# A nanobody against the helical face of a RelE/ParE family toxin

An exposed tyrosine, offering both an aromatic ring and a hydroxyl, marks one end of the site on this target, a type II toxin-antitoxin system RelE/ParE family toxin from Bacteroidota. Beside it, helices present a mixture of hydrophobic and acidic side chains, bordered by a short strand. The binder is a nanobody of 113 residues. All structures and binding effects described here come from computation rather than measurement.

Target sequence: MEKVVKKVIYSSKFFNDLQTIYLYGYEALGSTIADIFQEKILHLTYGLSYQSYLYPECRHLATKTQIYRNIILDDYLIIYRIKSTKIKVLRVLHGSRKIKTIKAVKKIKTK

Starting nanobody: DVQLQASGGGSVQAGGSLRLSCVASQNIFEDSLSGWYRQVPGSQRERVALILQERTFYAGSVEGRFTISRDNAKNSIYLQMNNLKPEDSAVYYCRAIHGGDYWGQGTQVTVSS

Numbering is sequential along each chain and follows no antibody scheme. The tyrosine is target Y46, met at the start by binder D31 and L33 in CDR1 and L52 in CDR2. Binder F57 lies against target F15, L18, Q38 and L42, while binder R47 and R95 form salt bridges with target D35 and E39, respectively.

## The strand edge and the surroundings of target Y46

With Q53E, predicted binding improves. The original CDR2 glutamine hydrogen-bonds to the backbone of target V8, whereas glutamate only grazes target V8, I9 and Y10. Elsewhere, binder I97 settles against target Y46. The local contacts do not explain the gain, but the design becomes the running best.

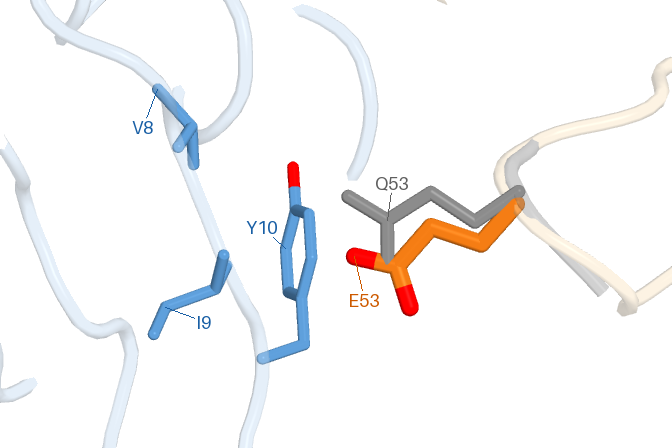
Q53E beside target V8, I9 and Y10, with the old side chain in gray, the new one in orange and target residues in blue. Only one of the repeated predictions is pictured each time, with dashes for its possible hydrogen bonds; the text counts only contacts that most of the models share.

Taken as a set, S32L + H98M + G99L + G100W is predicted to disfavor binding strongly. Previously, the backbones of binder G99 and G100 hydrogen-bond to target Y50; afterwards, the nanobody cannot be placed reliably. Bulky replacements for glycine may distort CDR3, although no single substitution can be blamed.

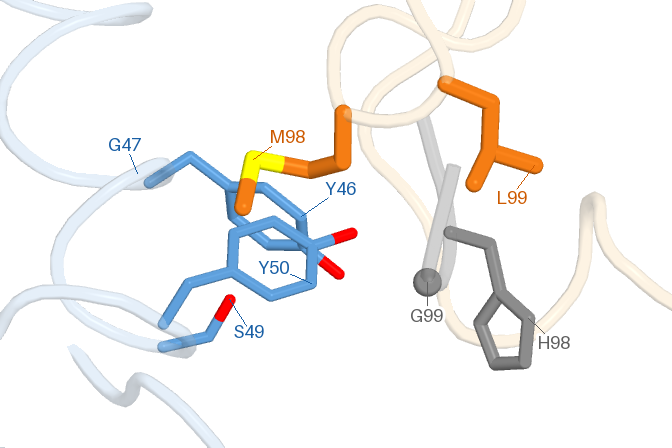
H98M and G99L laid onto the earlier design's pose, near target Y46, G47, S49 and Y50.

For I97E, the computed effect on binding is favorable. Isoleucine at this CDR3 position rests against target Y46. Glutamate preserves that contact and adds a hydrogen bond to target H43, while binder R47 gains one to the backbone of target D35. Glutamate plausibly suits the spot because its methylenes can lie along a ring while its carboxylate reaches the histidine. E97 joins E53 in the running best.

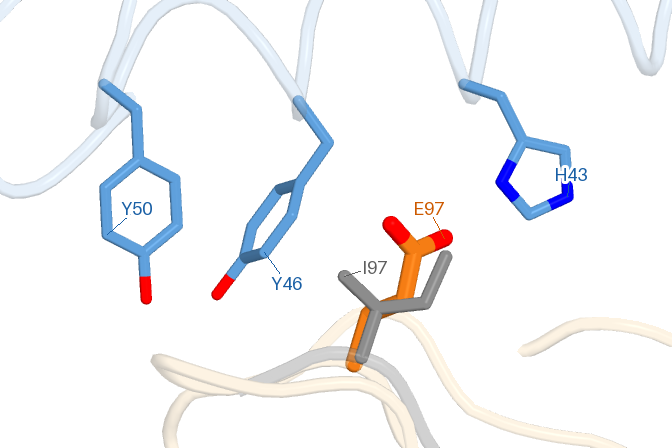
I97E with target H43, Y46 and Y50.

In comparison to the running best, the binder carrying D31R + S32N + L33A + L50K shows a large loss of predicted affinity. No dependable bound arrangement emerges. Alanine removes most of the leucine that covers target L42, H43 and Y46, and lysine at CDR2 position 50 brings a charge near target L42. Either could be costly, but their effects are not separated.

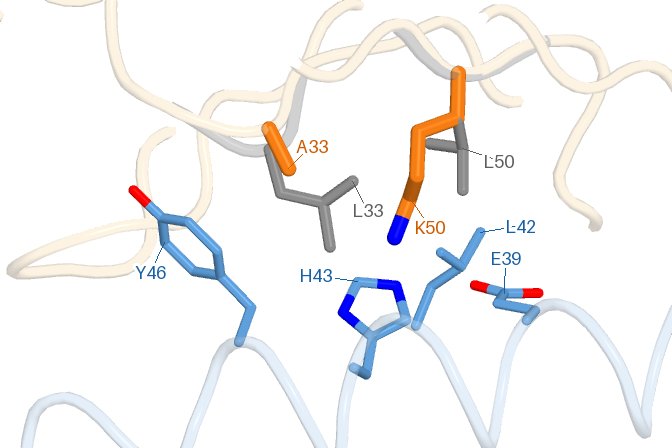
L33A and L50K laid onto the earlier design's pose, near target E39, L42, H43 and Y46.

The L33W variant is expected to bind the target about as well as the running best. Tryptophan keeps the contact with target L42 but exchanges target H43 and Y46 for E39. Binder L50 and L52 close onto target L42, and binder R47 gains a salt bridge to target E39. Lost hydrogen bonds to target Y46, H43 and the D35 backbone seem to offset these gains, and the design is not adopted.

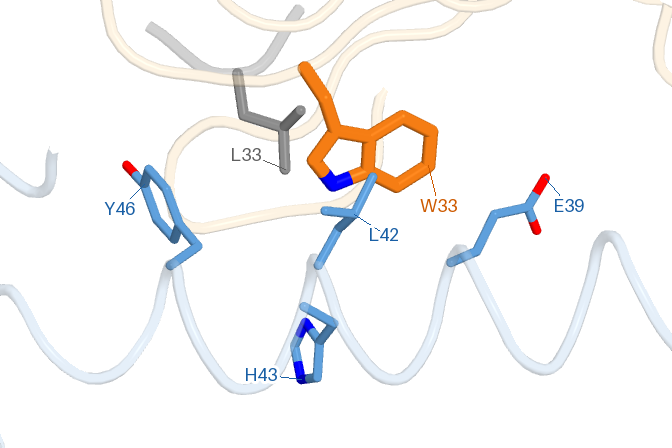
L33W with target E39, L42, H43 and Y46.

With S32M + L33A + L52M + G99Y, predicted binding suffers severely, and the nanobody's placement becomes uncertain. The set alters both binder L33, on the target helix, and binder L52, which lies against target Y10, F15 and Y46. Disturbed hydrophobic packing is a reasonable inference, though the other substitutions may contribute.

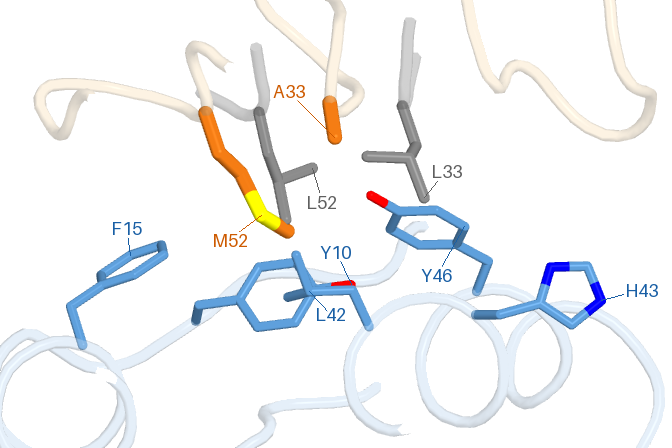
L52M and L33A with target Y10, F15, L42, H43 and Y46.

Taken on its own, S32T appears to disfavor binding in the model. Serine and threonine at this CDR1 position both merely brush target Y46, so the contacts offer no explanation. Serine stays.

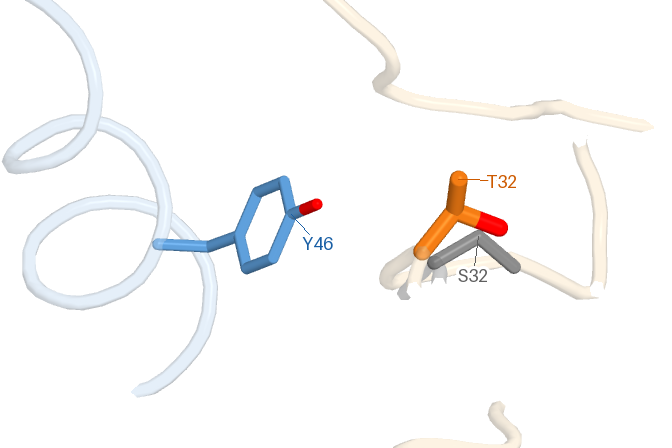
S32T beside target Y46.

## CDR2 and the surface around target F15 and Q38

For F57T, the computed effect on binding is strongly unfavorable. The phenylalanine spans target F15, L18, Q38 and L42, and with threonine no credible complex is found. A short, polar side chain probably leaves this largely hydrophobic patch uncovered.

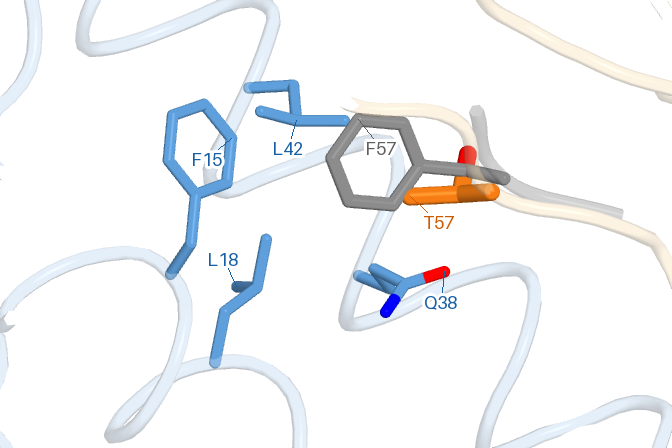
F57T with target F15, L18, Q38 and L42.

Compared with the running best, the binder carrying A59Y shows a large loss of modelled affinity. The CDR2 alanine scarcely reaches target Y22 and D35, while tyrosine presses against target D35 and hydrogen-bonds to target Q38. However, binder framework residue R47 loses its salt bridge and hydrogen bonds to D35 and Q38, turning toward target I36 and E39. The ring apparently displaces a better partner for this polar region.

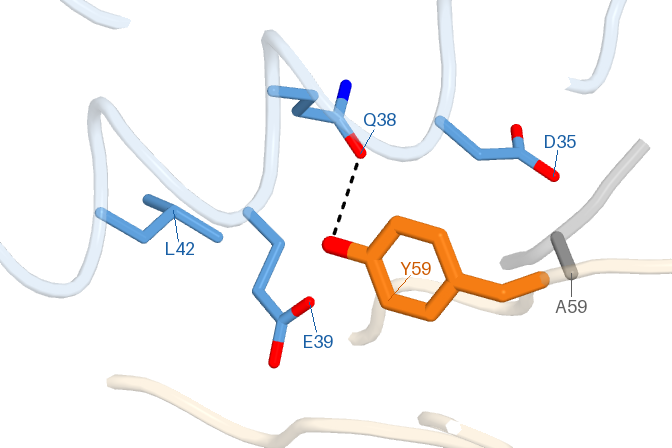
A59Y with target D35, Q38, E39 and L42.

The L33W + R55Y + F57T + Y58N variant is predicted to bind the target better, in a shifted pose. Where binder R55 lies against target F15 alone, Y55 covers target F15, L18 and Q19 and hydrogen-bonds to Q19 and Q38. Binder T57 makes only glancing contact, and N58, replacing a peripheral tyrosine, makes none that persists. Binder W33 rests on target E39 and L42. Binder S32 and L50 gain packing and R47 bridges to target E39, while D31 and Y37 give up their hydrogen bonds to target Y46 and H43.

The ring at position 55 may take over the role of the ring at 57, which would explain why F57T is tolerated here despite its cost alone. The gain belongs to the combination, and all four substitutions enter the running best.

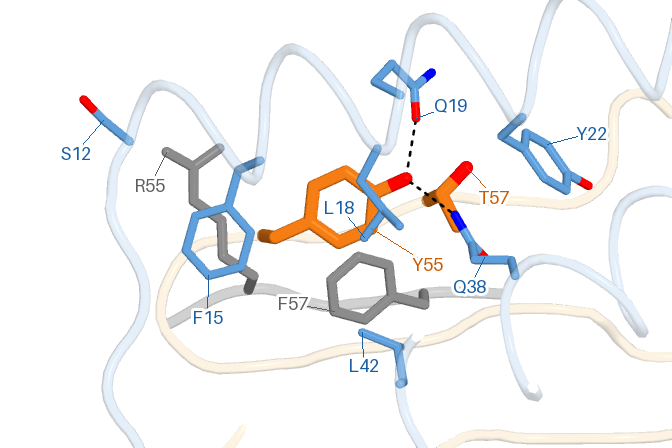
R55Y and F57T with target F15, L18, Q19, Y22, Q38 and L42.

## The helix from target E39 to Y46

With S32L + E54K + N58S + E97D, predicted binding suffers greatly, leaving no well-defined complex. Aspartate may be too short to reproduce the contacts of binder E97 with target H43 and Y46. The set also reverses a charge beside target F15 and enlarges the serine against target Y46, so the cause remains unresolved.

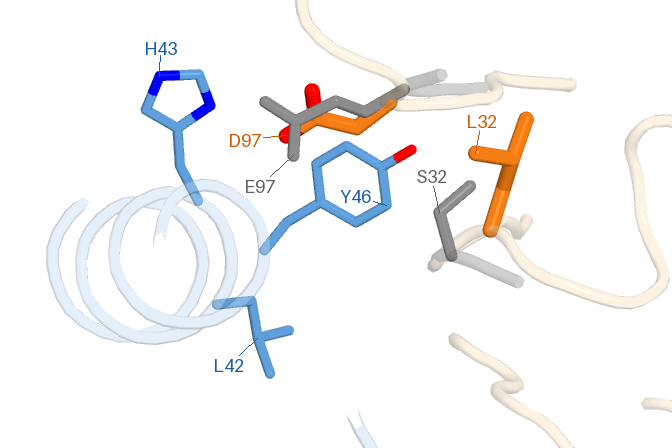
E97D and S32L with target L42, H43 and Y46.

Taken alone, D31Q appears neutral for predicted binding. In the shifted pose the aspartate only skims target K7 and Y46, and glutamine likewise skims Y46. The negative charge seems to matter little at this rim position, and D31 is retained.

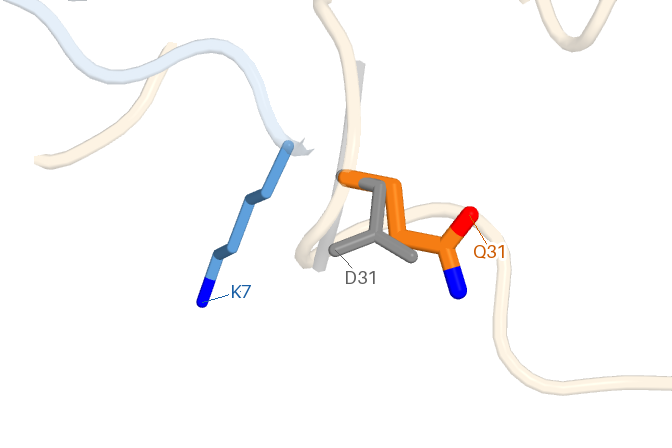
D31Q near target K7.

For the reversion W33L, the modelled effect on binding is strongly unfavorable. Leucine recovers its contacts with target H43 and Y46, and binder D31 its backbone hydrogen bond to target Y46. Lost are the packing of binder S32 on target Y46 and binder L50 on target L42, along with the salt bridge from binder R47 to target E39. Tryptophan, neutral in the earlier background, thus matters in this one, perhaps by supporting the shifted pose. It stays.

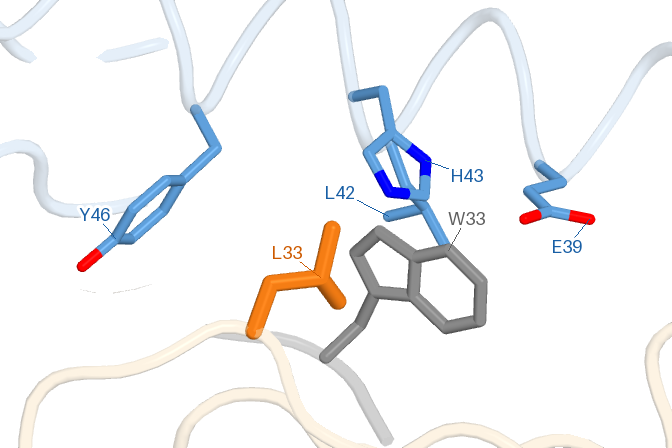
W33L with target E39, L42, H43 and Y46.

## The flanks at target F15 and Y50

Relative to the running best, the binder carrying E30I + S32G + Y55E + T57L shows a large loss of predicted affinity. Glutamate at 55 keeps only the contact with target F15. Binder L57 reaches target F15 and L18, but binder E53 and E54 come away from F15, and binder L52 from target L42. In CDR1, both new residues engage the target less. Replacing a ring with a charge on a hydrophobic patch is a likely contributor, though it is not tested alone.

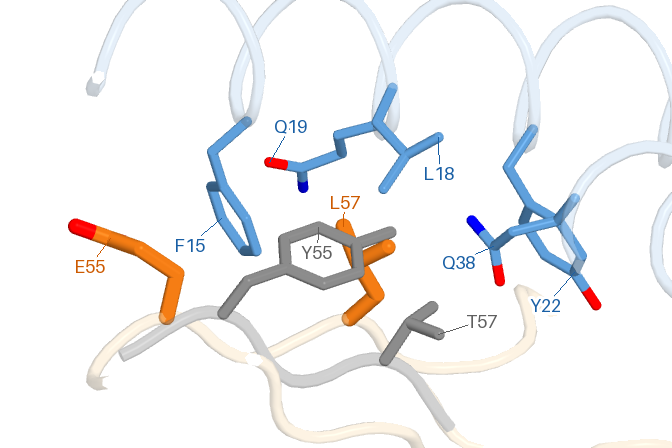
Y55E and T57L with target F15, L18, Q19, Y22 and Q38.

The G99L variant is expected to bind the target far worse. This CDR3 position keeps its backbone hydrogen bond to target Y46, and leucine adds packing against target Y46 and Y50. Across the interface, however, binder R47 loses its links to target Q38 and E39, and binder L52 leaves target L42. Accommodating the leucine may pull the nanobody away from more valuable contacts.

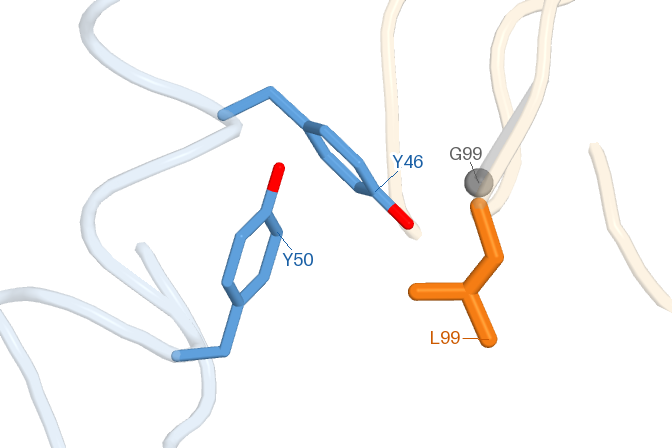
G99L with target Y46 and Y50.

In the case of G99Y, predicted binding suffers, though less severely. Tyrosine preserves the backbone hydrogen bond and adds contact with target Y50. No lost contact accounts for the result; the loop may simply accommodate a small residue more easily.

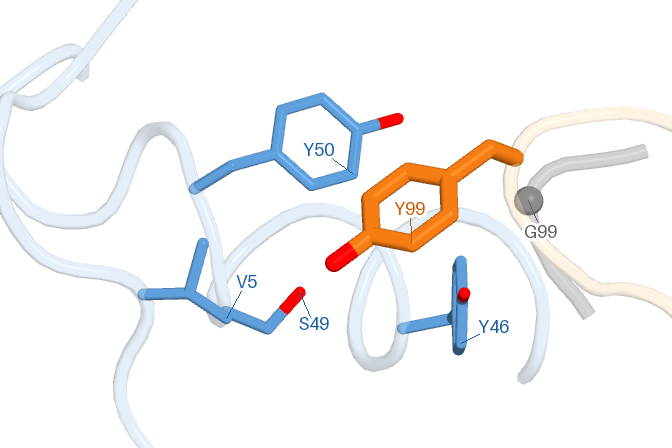
G99Y with target V5, Y46, S49 and Y50.

On its own, Y55F appears binding-neutral in the prediction. Phenylalanine still covers target F15, L18 and Q19, although the hydrogen bonds to target Q19 and Q38 disappear, as does the packing of binder E54 on target F15. This suggests that the ring matters more than its hydroxyl. The running best keeps tyrosine.

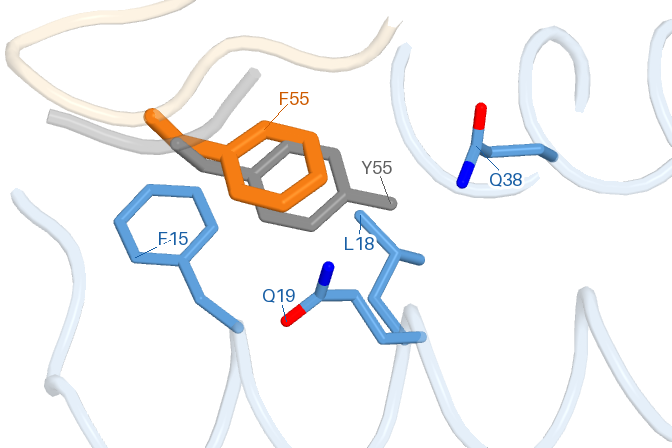
Y55F with target F15, L18, Q19 and Q38.

For G99S, the computed effect on binding is neutral. The backbone hydrogen bond to target Y46 persists, and binder H98 gains packing and a hydrogen bond there as binder E97 leaves the ring. Tolerance of serine fits a preference for small residues rather than a strict need for glycine. G99 remains in place.

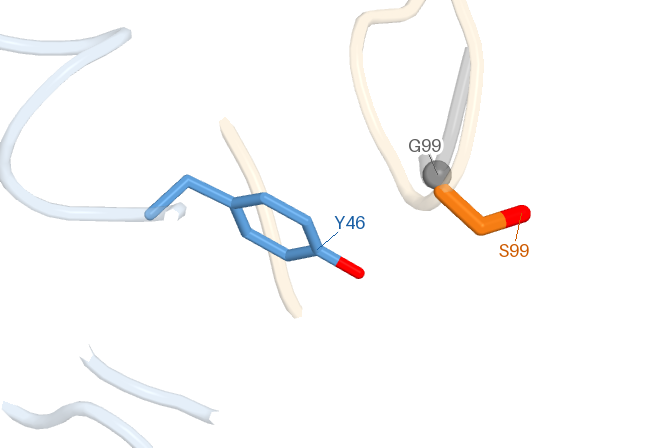
G99S beside target Y46.

In comparison to the running best, the binder carrying T57V shows a large loss of predicted affinity. Threonine only lightly touches target Q19, Y22 and Q38, whereas valine engages target F15 and the pose moves. Binder W33 leaves target E39 for Y10 and F15, and binder R47 loses its packing on target D35 and its salt bridge to target E39. Since valine and threonine are similar in size, the exchange of hydroxyl for methyl probably draws the loop into a less favorable position. Threonine is kept.

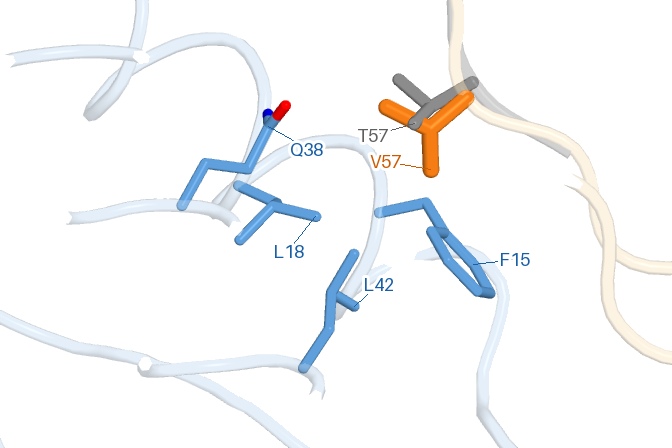
T57V, with the old binder laid onto the new pose, near target F15, L18, Q38 and L42.

## The interface as a whole

The best design overall carries L33W + Q53E + R55Y + F57T + Y58N + I97E. It is predicted to bind far better than the starting nanobody, and its interface is modelled with confidence.

Final nanobody: DVQLQASGGGSVQAGGSLRLSCVASQNIFEDSWSGWYRQVPGSQRERVALILEEYTTNAGSVEGRFTISRDNAKNSIYLQMNNLKPEDSAVYYCRAEHGGDYWGQGTQVTVSS

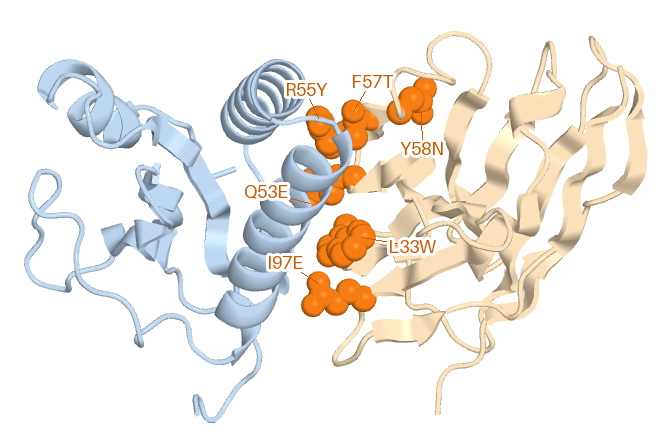
The final complex, with the target in pale blue, the binder in pale orange and side chains that differ from the start as orange spheres.

The predictions favor a binder that covers the target's hydrophobic center. Target F15 and L18 call for an aromatic ring, supplied in the final pose by binder position 55, where tyrosine and phenylalanine serve about equally. That pose also favors tryptophan at 33, joining binder L50 and L52 around target L42, and threonine over valine at 57. These preferences depend on one another and are best carried together.

Around this center, the favored designs meet target D35 and E39 with binder R47, R95 and Y37, and target H43 and Y46 with a glutamate at binder position 97. Glutamate is also preferred to glutamine at binder position 53, beside target Y10 and F15. Small residues suit binder positions 32, 59 and 99: serine, alanine, and glycine or serine, respectively. The predictions argue against enlarging these, against removing the ring over target F15 and L18 without supplying another, and against adding local contacts that draw binder R47 away from its partners.